# Designing a nanobody against the ATPase CpaF

How can a binder satisfy exposed backbone, polar side chains and greasy aromatic rings on one surface? The site considered here mixes all three across a set of strands and a neighbouring helix. Polar groups that give up water need new hydrogen-bond partners, while nonpolar groups need a close fit.

The target is the Flp pilus assembly ATPase CpaF from an unclassified Microbacterium, possibly just one domain of it. All structures and effects on binding here are computed, not measured.

Target sequence: MMMSVDVPDPDVDAGQVIVSLTVFSADPIDQLASFGTERAAGESEHRYSLGTITFDQPDWNARIDQLESALDTLLDFLDPLPEAVLHAEGTVVRIFMTLPRGAETISARLVRRLANLNVTLWIDT

Starting nanobody: DVQLVESGGGLVQPGGSLRLSCAASGDVNGIDAMGWYRQAPGKQRELVATISNVFITNYADSVKGRFTISRDNAKNTVYLQMNSLRPEDTAVYYCNALRIGASNEVYHYWGQGTLVTVSS

Computed backbone of the complex, before any changes:
């Protein structure tokens, strides 16, 4: 009698986090030229990918710290940008992240930093 | 689409070293991160190391200080230098590329894997 061992689907990870910082703008942003721009035919906006961090941390306490560290690392790319660039009409500064199911903590300090940098969060669980 | 080809796996004694390579080809513009995952028999696939399009690296706790990921953009190739190898590092190692679309579509591309066996 042969028994098969079920291998979990590799796309289902219990502690995997993806965090990605992207800036979208109606007009080119010279300060971000080195991050590349994607424009498909017929699209009117520019897209700058400022970085993506992936990690796998099943432990809640360690994941809280690791997520905040990852967010701070990406947000550091925004610090040199003029405030007028971050708040320009037609500009969206977005953090996309995937989080494991369940509760996550984002500190008041980090929430304040995100707000000061005009960051929109898109969270997928 | 993106095609990934791994190489460099093999048999090595505990304490030894190996260097894995992953060459990316095809539609390689817009890759947001590349990395290595591994899967031992009967276990879940686990993330080993990643390197972003801006060269930010991340490592699983179990490999920190022993493994180093690097990227050569001219060759569209990522490397995993594995030092101080242990029997528990035995696994099939898979190269991964990650693309995040404009509408936050998450695309993963996988190589076929390369076997690393650490045994005396």
């Amino acid at each position: 009698m042969m028994m098969s061992v079920d291998v979990p689907d590799p796309d289902v990870d219990a502690g995997q986090v993806i965090v990605s910082l992207t800036v979208f703008s109606a007009d080119p942003i010279d300060q971000l030229a080195s991050f590349g721009t994607e424009r498909a035919a017929g699209e009117s906006e520019h897209r700058y990918s400022l970085g993506t961090i992936t990690f796998d941390q099943p432990d809640w306490n360690a994941r809280i710290d690791q997520l905040e560290s990852a967010l701070d690392t990406l947000l550091d790319f925004l610090d040199p940008l003029p405030e007028a660039v971050l708040h320009a009409e037609g500009t969206v500064v977005r953090i996309f992240m995937t989080l494991p199911r369940g509760a996550e903590t984002i500190s008041a300090r980090l929430v304040r930093r995100l707000a000061n940098l005009n960051v929109t969060l898109w969270i997928d669980t | 689409d993106v095609q990934l080809v791994e190489s460099g796996g093999g048999l090595v004694q505990p304490g030894g070293s190996l260097r894995l390579s992953c060459a990316a080809s095809g539609d390689v513009n817009g890759i947001d991160a590349m990395g290595w995952y591994r899967q031992a028999p009967g276990k879940q696939r686990e993330l080993v190391a990643t390197i972003s399009n801006v060269f930010i690296t991340n490592y699983a706790d179990s490999v920190k200080g022993r493994f180093t990921i690097s990227r050569d953009n001219a060759k569209n190739t990522v490397y995993l230098q594995m030092n101080s190898l242990r029997p528990e590092d035995t696994a099939v190692y898979y190269c991964n590329a990650l693309r995040i679309g404009a509408s936050n579509e998450v695309y993963h591309y996988w190589g076929q894997g390369t076997l690393v066996t650490v045994s005396s």

Residues are numbered sequentially along each chain, not by an antibody scheme. Every edit is to the nanobody, and each candidate is compared with the parent sequence, meaning the best design so far.

## Candidate 1

Is the effect of Asp32 to Ser and Leu98 to Arg on affinity positive, negative or null?

Prediction: Strongly negative. In the parent sequence, Asp32 in CDR1 hydrogen-bonds to target Ser49, and Leu98 in CDR3 rests against target Ile18. The candidate cannot be placed reliably on the target. Serine may be too short for the bond, and arginine brings charge to a greasy contact, so either could be responsible.

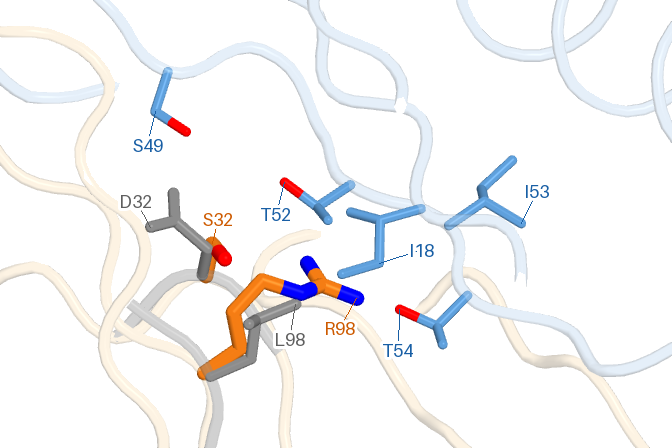
Asp32 to Ser and Leu98 to Arg, overlaid on the parent's pose near target Ile18 and Ser49, with old side chains gray, new ones orange and target residues blue. Each close-up shows one of several predicted models, with close polar atoms joined by dashes; a bond that most other predictions lack is treated as absent in the text.

## Candidate 2

Do Asp32 to Gln and Ser103 to Met leave binding intact?

Prediction: No, they impair it. The binding geometry becomes uncertain. Ser103 in CDR3 only grazes target Trp122 in the parent sequence, so suspicion falls more on replacing Asp32, the partner of target Ser49, with a longer, neutral residue. The methionine could also contribute.

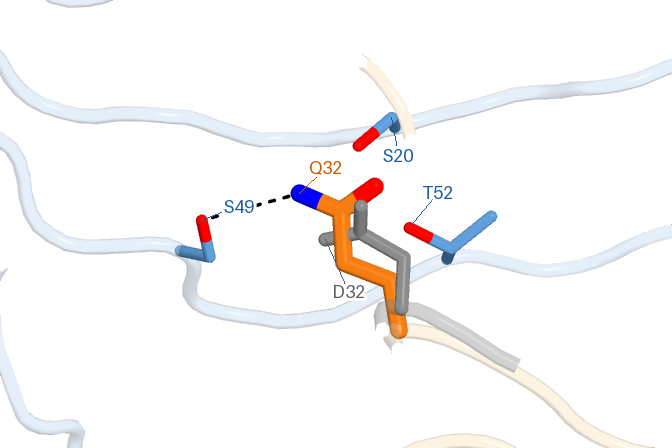
Asp32 to Gln, with target Ser20, Ser49 and Thr52.

## Candidate 3

Could Asp32 to Arg and Asn104 to His weaken the interaction?

Prediction: Yes, they likely weaken it greatly. No dependable bound arrangement emerges. Arginine reverses the charge facing target Ser49, close to the target's positive Arg47. Histidine replaces a CDR3 amide that hydrogen-bonds to target Arg94 and lies against target Phe96 and Trp122.

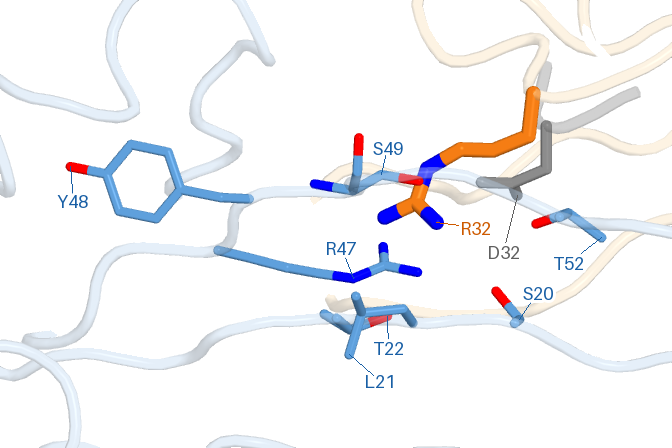
Asp32 to Arg, overlaid on the parent's pose near target Arg47 and Ser49.

## Candidate 4

What is the expected binding outcome of Ser52 to Asn and His108 to Ser?

Prediction: Probably diminished binding. In CDR2, Asn52 turns a simple contact with target Thr52 into a hydrogen bond to its backbone. However, neighbouring Asn53 loses its bond to the target's Ser49 side chain, and Val54 leaves target Gly51. In CDR3, position 108 gives up faint contact with target Gln16 and Ile18. The new bond may come at the cost of the surrounding fit.

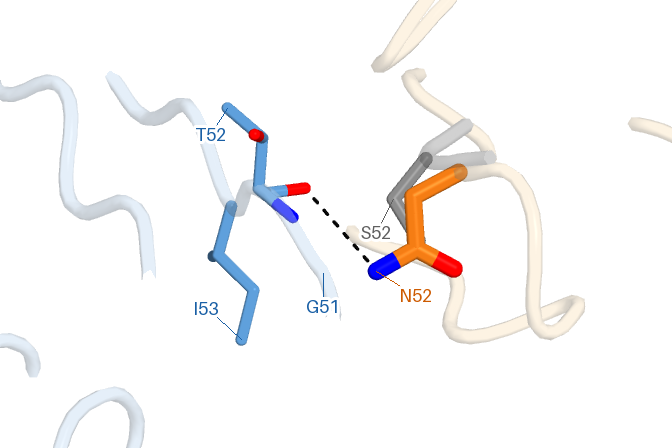
Ser52 to Asn, with target Gly51, Thr52 and Ile53.

## Candidate 5

Should we worry that Thr50 to Asn and Ile56 to Leu might wreck binding?

Prediction: No, they should enhance it. Both sit in CDR2. Leu56 keeps isoleucine's hydrophobic contacts with target Ile53, Thr73 and Phe77. Asn50 still touches target Thr54 but loses the bond to its backbone, which the nanobody's Asn58 now engages.

Elsewhere, Ala33 meets target Thr52 and framework Arg45 bonds to the backbone of target Pro8, while Val54 leaves target Gly51. The gain may reflect a small resettling of the interface. Both edits are carried forward into the parent sequence.

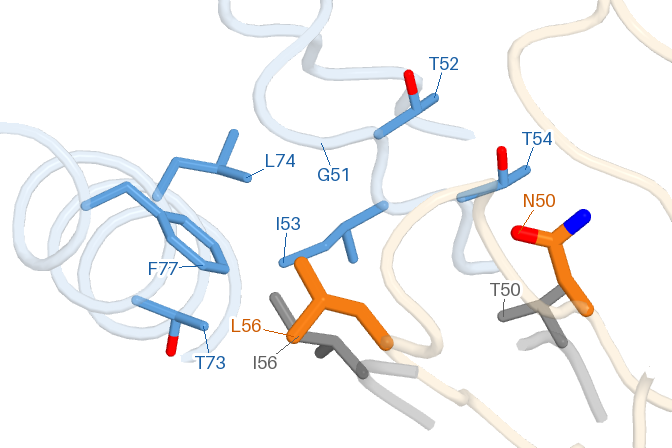
Thr50 to Asn and Ile56 to Leu, with target Ile53, Thr54, Thr73 and Phe77.

## Candidate 6

In which direction, if any, does binding move with Asp32 to Trp and Ile100 to Trp?

Prediction: Sharply downward. In the current parent sequence, Asp32 forms a salt bridge with target Arg47 as well as its bond to Ser49. Ile100 in CDR3 touches target Phe96 and bonds through its backbone to target Arg47. With two tryptophans, the model finds no convincing fit, plausibly because of lost charge, crowding or both.

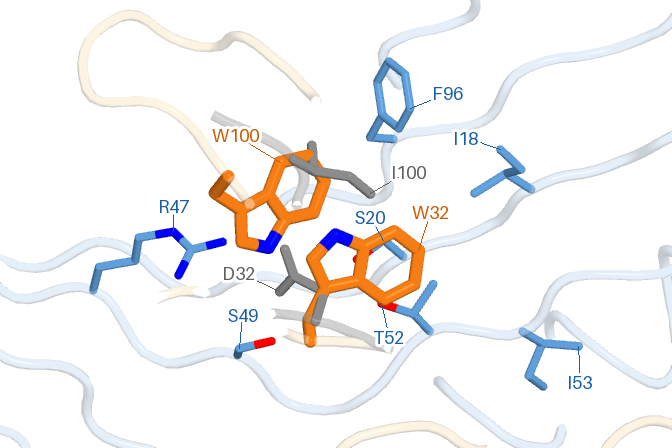
Asp32 to Trp and Ile100 to Trp, overlaid on the parent's pose near target Arg47, Ser49 and Phe96.

## Candidate 7

Do Asp32 to Thr and Asn104 to Tyr have a positive, negative or null effect on affinity?

Prediction: Strongly negative. The nanobody's placement is again unresolved. Threonine cannot reproduce the salt bridge to target Arg47, and tyrosine may be too large where Asn104 meets target Phe96 and Trp122. Every Asp32 replacement so far fares worse, though always alongside another edit.

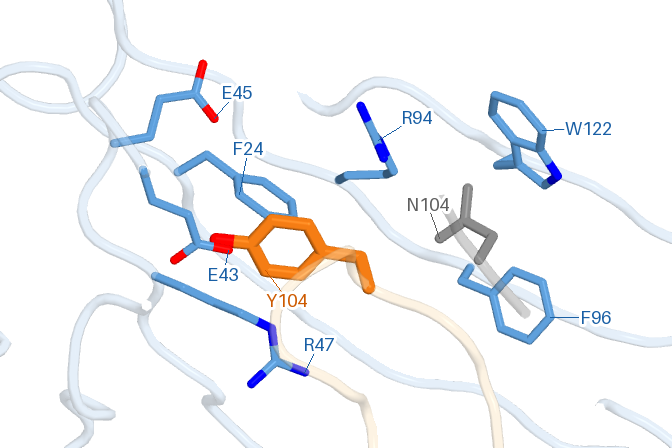
Asn104 to Tyr, overlaid on the parent's pose near target Arg94, Phe96 and Trp122.

## Candidate 8

Does binding stay intact with Ile100 to Tyr and Asn104 to Trp?

Prediction: No, it is severely impaired. Tyr100 retains its contacts with target Arg47 and Phe96 and adds Ser20. Trp104 keeps target Trp122, but both it and the nanobody's Val106 lose target Phe96. Asn58 gains contact with target Thr54, while framework Tyr37 and Gln44 lose target Pro10 and Asp11. Since Asp32 is retained, the result suggests that extra CDR3 bulk can be costly in itself.

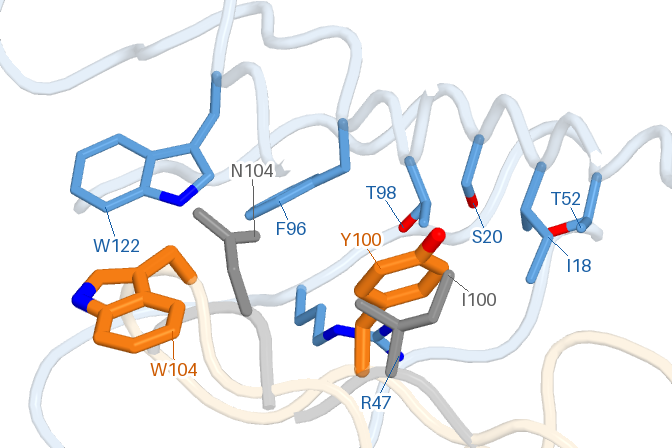
Ile100 to Tyr and Asn104 to Trp, with target Ser20, Arg47, Phe96 and Trp122.

## Candidate 9

Could Asn29 to Asp and Ser52 to Ala weaken the interaction?

Prediction: Yes, they likely weaken it substantially. Ala52 keeps contact with target Thr52 and adds Gly51. In CDR1, Asn29 skims target Thr37 and Glu38, whereas Asp29 skims only Glu38. Framework contacts with target Pro8, Pro10 and Asp11 disappear. Repulsion between Asp29 and the target's Glu38, or loss of the serine hydroxyl, may matter, but the contacts do not clearly explain so large a drop.

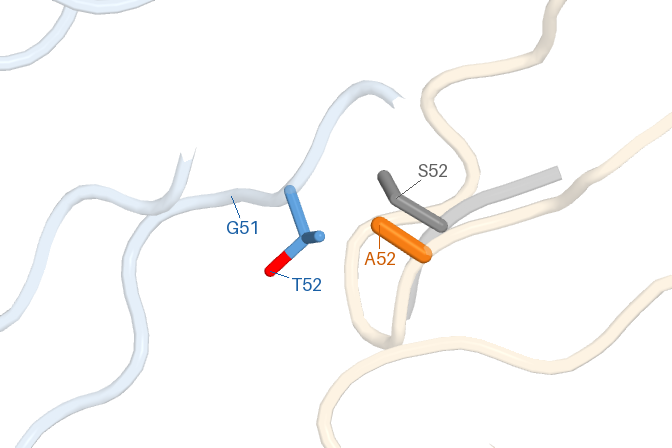
Ser52 to Ala, with target Gly51 and Thr52.

## Candidate 10

What binding outcome is expected from Ala33 to Glu and Asn53 to His?

Prediction: Probably improved binding. In CDR1, Ala33 merely touches target Thr52, whereas Glu33 reaches target Thr54 and hydrogen-bonds to both its backbone and side chain. His53 lies against target Ser49, bonding to its backbone where Asn53 bonds to its side chain. Asn50 also gains a bond to the target's Thr54 backbone.

This richer network plausibly outweighs the lost contacts with target Pro10, Asp11 and Thr52, though neither edit can be credited alone. Both join the parent sequence.

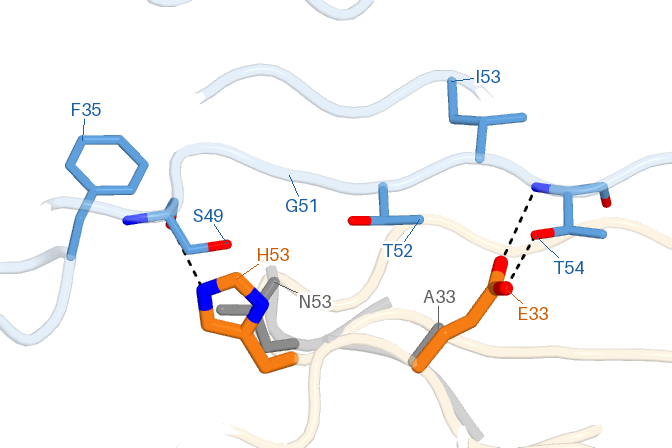
Ala33 to Glu and Asn53 to His, with target Ser49, Thr52 and Thr54.

## Candidate 11

Is there reason to fear that Asn50 to Gly and Leu56 to Phe might ruin binding?

Prediction: Yes, binding should worsen markedly. No trustworthy complex is obtained. Glycine removes the amide side chain at target Thr54 and may loosen CDR2. Phenylalanine remains hydrophobic, but its rigid ring may not fit where leucine nestles among target Ile53, Thr73 and Phe77.

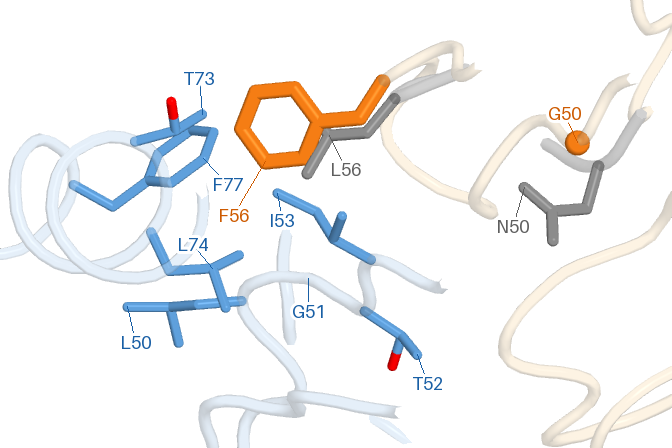
Asn50 to Gly and Leu56 to Phe, with target Ile53, Thr73 and Phe77.

## Candidate 12

Which way, if at all, do Glu33 to Gln and Gly101 to Arg shift binding?

Prediction: No directional change. Gln33 keeps a bond to the target's Thr54 side chain and switches its backbone partner from Thr54 to Thr52. In CDR3, Gly101 only brushes target Arg47, while Arg101 forms a salt bridge with target Glu38. Ala102 also gains target Phe24.

Position 33 may need hydrogen bonding more than charge, or the edits may offset each other. The parent sequence is kept.

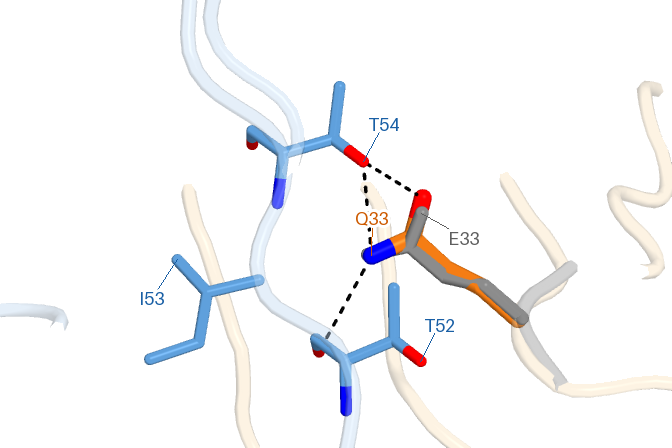
Glu33 to Gln, with target Thr52, Ile53 and Thr54.

## Candidate 13

Is the effect of Asn58 to Ser and Val106 to Tyr positive, negative or null for affinity?

Prediction: Negative. In CDR3, Tyr106 extends valine's contact with target Phe96 to Ile18 and Thr98. New contacts also form elsewhere with target Thr52 and Arg94. In CDR2, however, Ser58 keeps the bond to the target's Thr54 backbone but loses Phe55, and Asn50 loses its own bond to that backbone. The added contacts apparently fail to compensate.

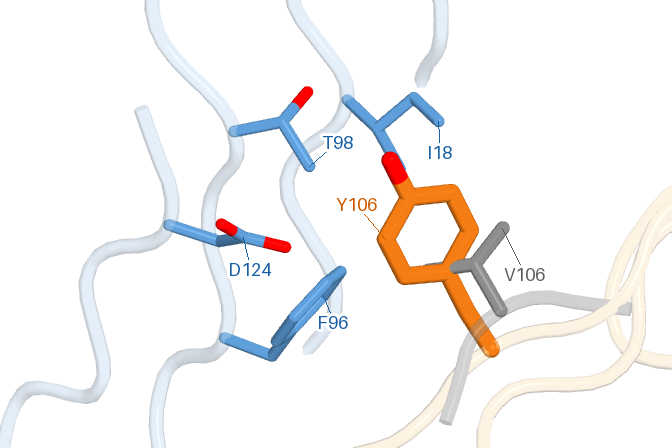
Val106 to Tyr, with target Ile18, Phe96 and Thr98.

## Candidate 14

Do Ser52 to Asp and His53 to Phe leave binding intact?

Prediction: No, they impair it badly. The bound orientation is left in doubt. Phenylalanine's ring cannot hydrogen-bond, as histidine's can, at the target's Ser49 backbone. Ser52 is only in glancing contact with target Thr52, but aspartate there could bury an unpaired charge.

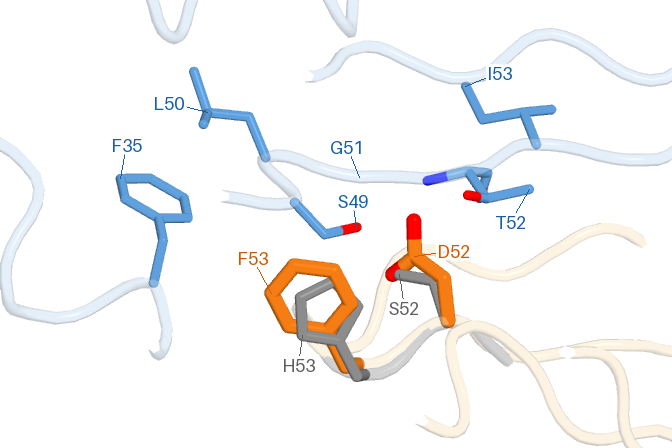
Ser52 to Asp and His53 to Phe, overlaid on the parent's pose near target Ser49, Gly51 and Thr52.

## Candidate 15

Could Asn50 to Ser and Leu98 to Tyr weaken the interaction?

Prediction: Yes, they likely weaken it considerably. The model settles on no clear placement. Serine may not reach the target's Thr54 backbone as asparagine does, and tyrosine may crowd leucine's spot against target Ile18.

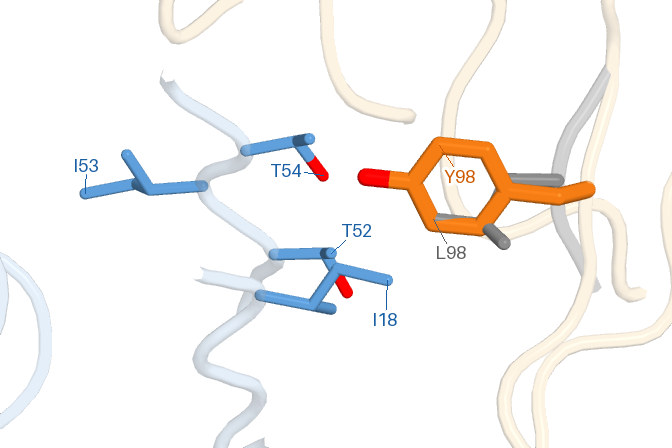
Leu98 to Tyr, overlaid on the parent's pose near target Ile18, Thr52 and Thr54.

## The best design

Candidate 10 is the best overall, carrying Ala33 to Glu, Thr50 to Asn, Asn53 to His and Ile56 to Leu. It is predicted to bind far better than the starting nanobody, and its interface is modelled with confidence.

Final sequence: DVQLVESGGGLVQPGGSLRLSCAASGDVNGIDEMGWYRQAPGKQRELVANISHVFLTNYADSVKGRFTISRDNAKNTVYLQMNSLRPEDTAVYYCNALRIGASNEVYHYWGQGTLVTVSS

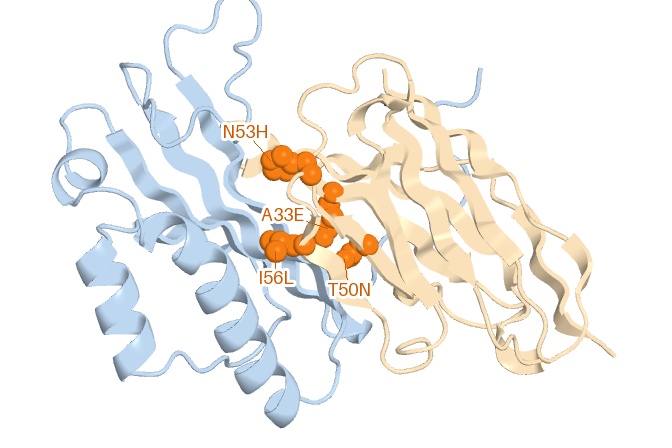
The final complex, with the target pale blue, the nanobody pale orange and side chains that differ from the start as orange spheres.

## What this target wants from a binder

The predictions favor hydrogen-bonding side chains along the target strand from Ser49 to Thr54. The nanobody's Asp32 and His53 engage Ser49, while Glu33, Asn50 and Asn58 converge on Thr54. Glutamine appears workable at position 33, at least alongside Arg101.

They also favor moderate aliphatic side chains on the hydrophobic patches. The nanobody's Val54 and Leu56 flank target Phe77, Leu47 meets target Phe55, Leu98 covers target Ile18, and Ile100 and Val106 cover target Phe96. Compact Asn104 fits against target Phe96 and Trp122 while bonding to Arg94. Framework Tyr37 adds a bond to target Gln16.

The predictions argue against replacing the nanobody's Asp32 or Ser52, shrinking Asn50 or Asn58, and putting large aromatics at positions 56, 98, 100, 104 or 106. Because all edits come in pairs, these preferences remain inferences. Together, they favor preserving the polar network and a close fit over simply adding contacts.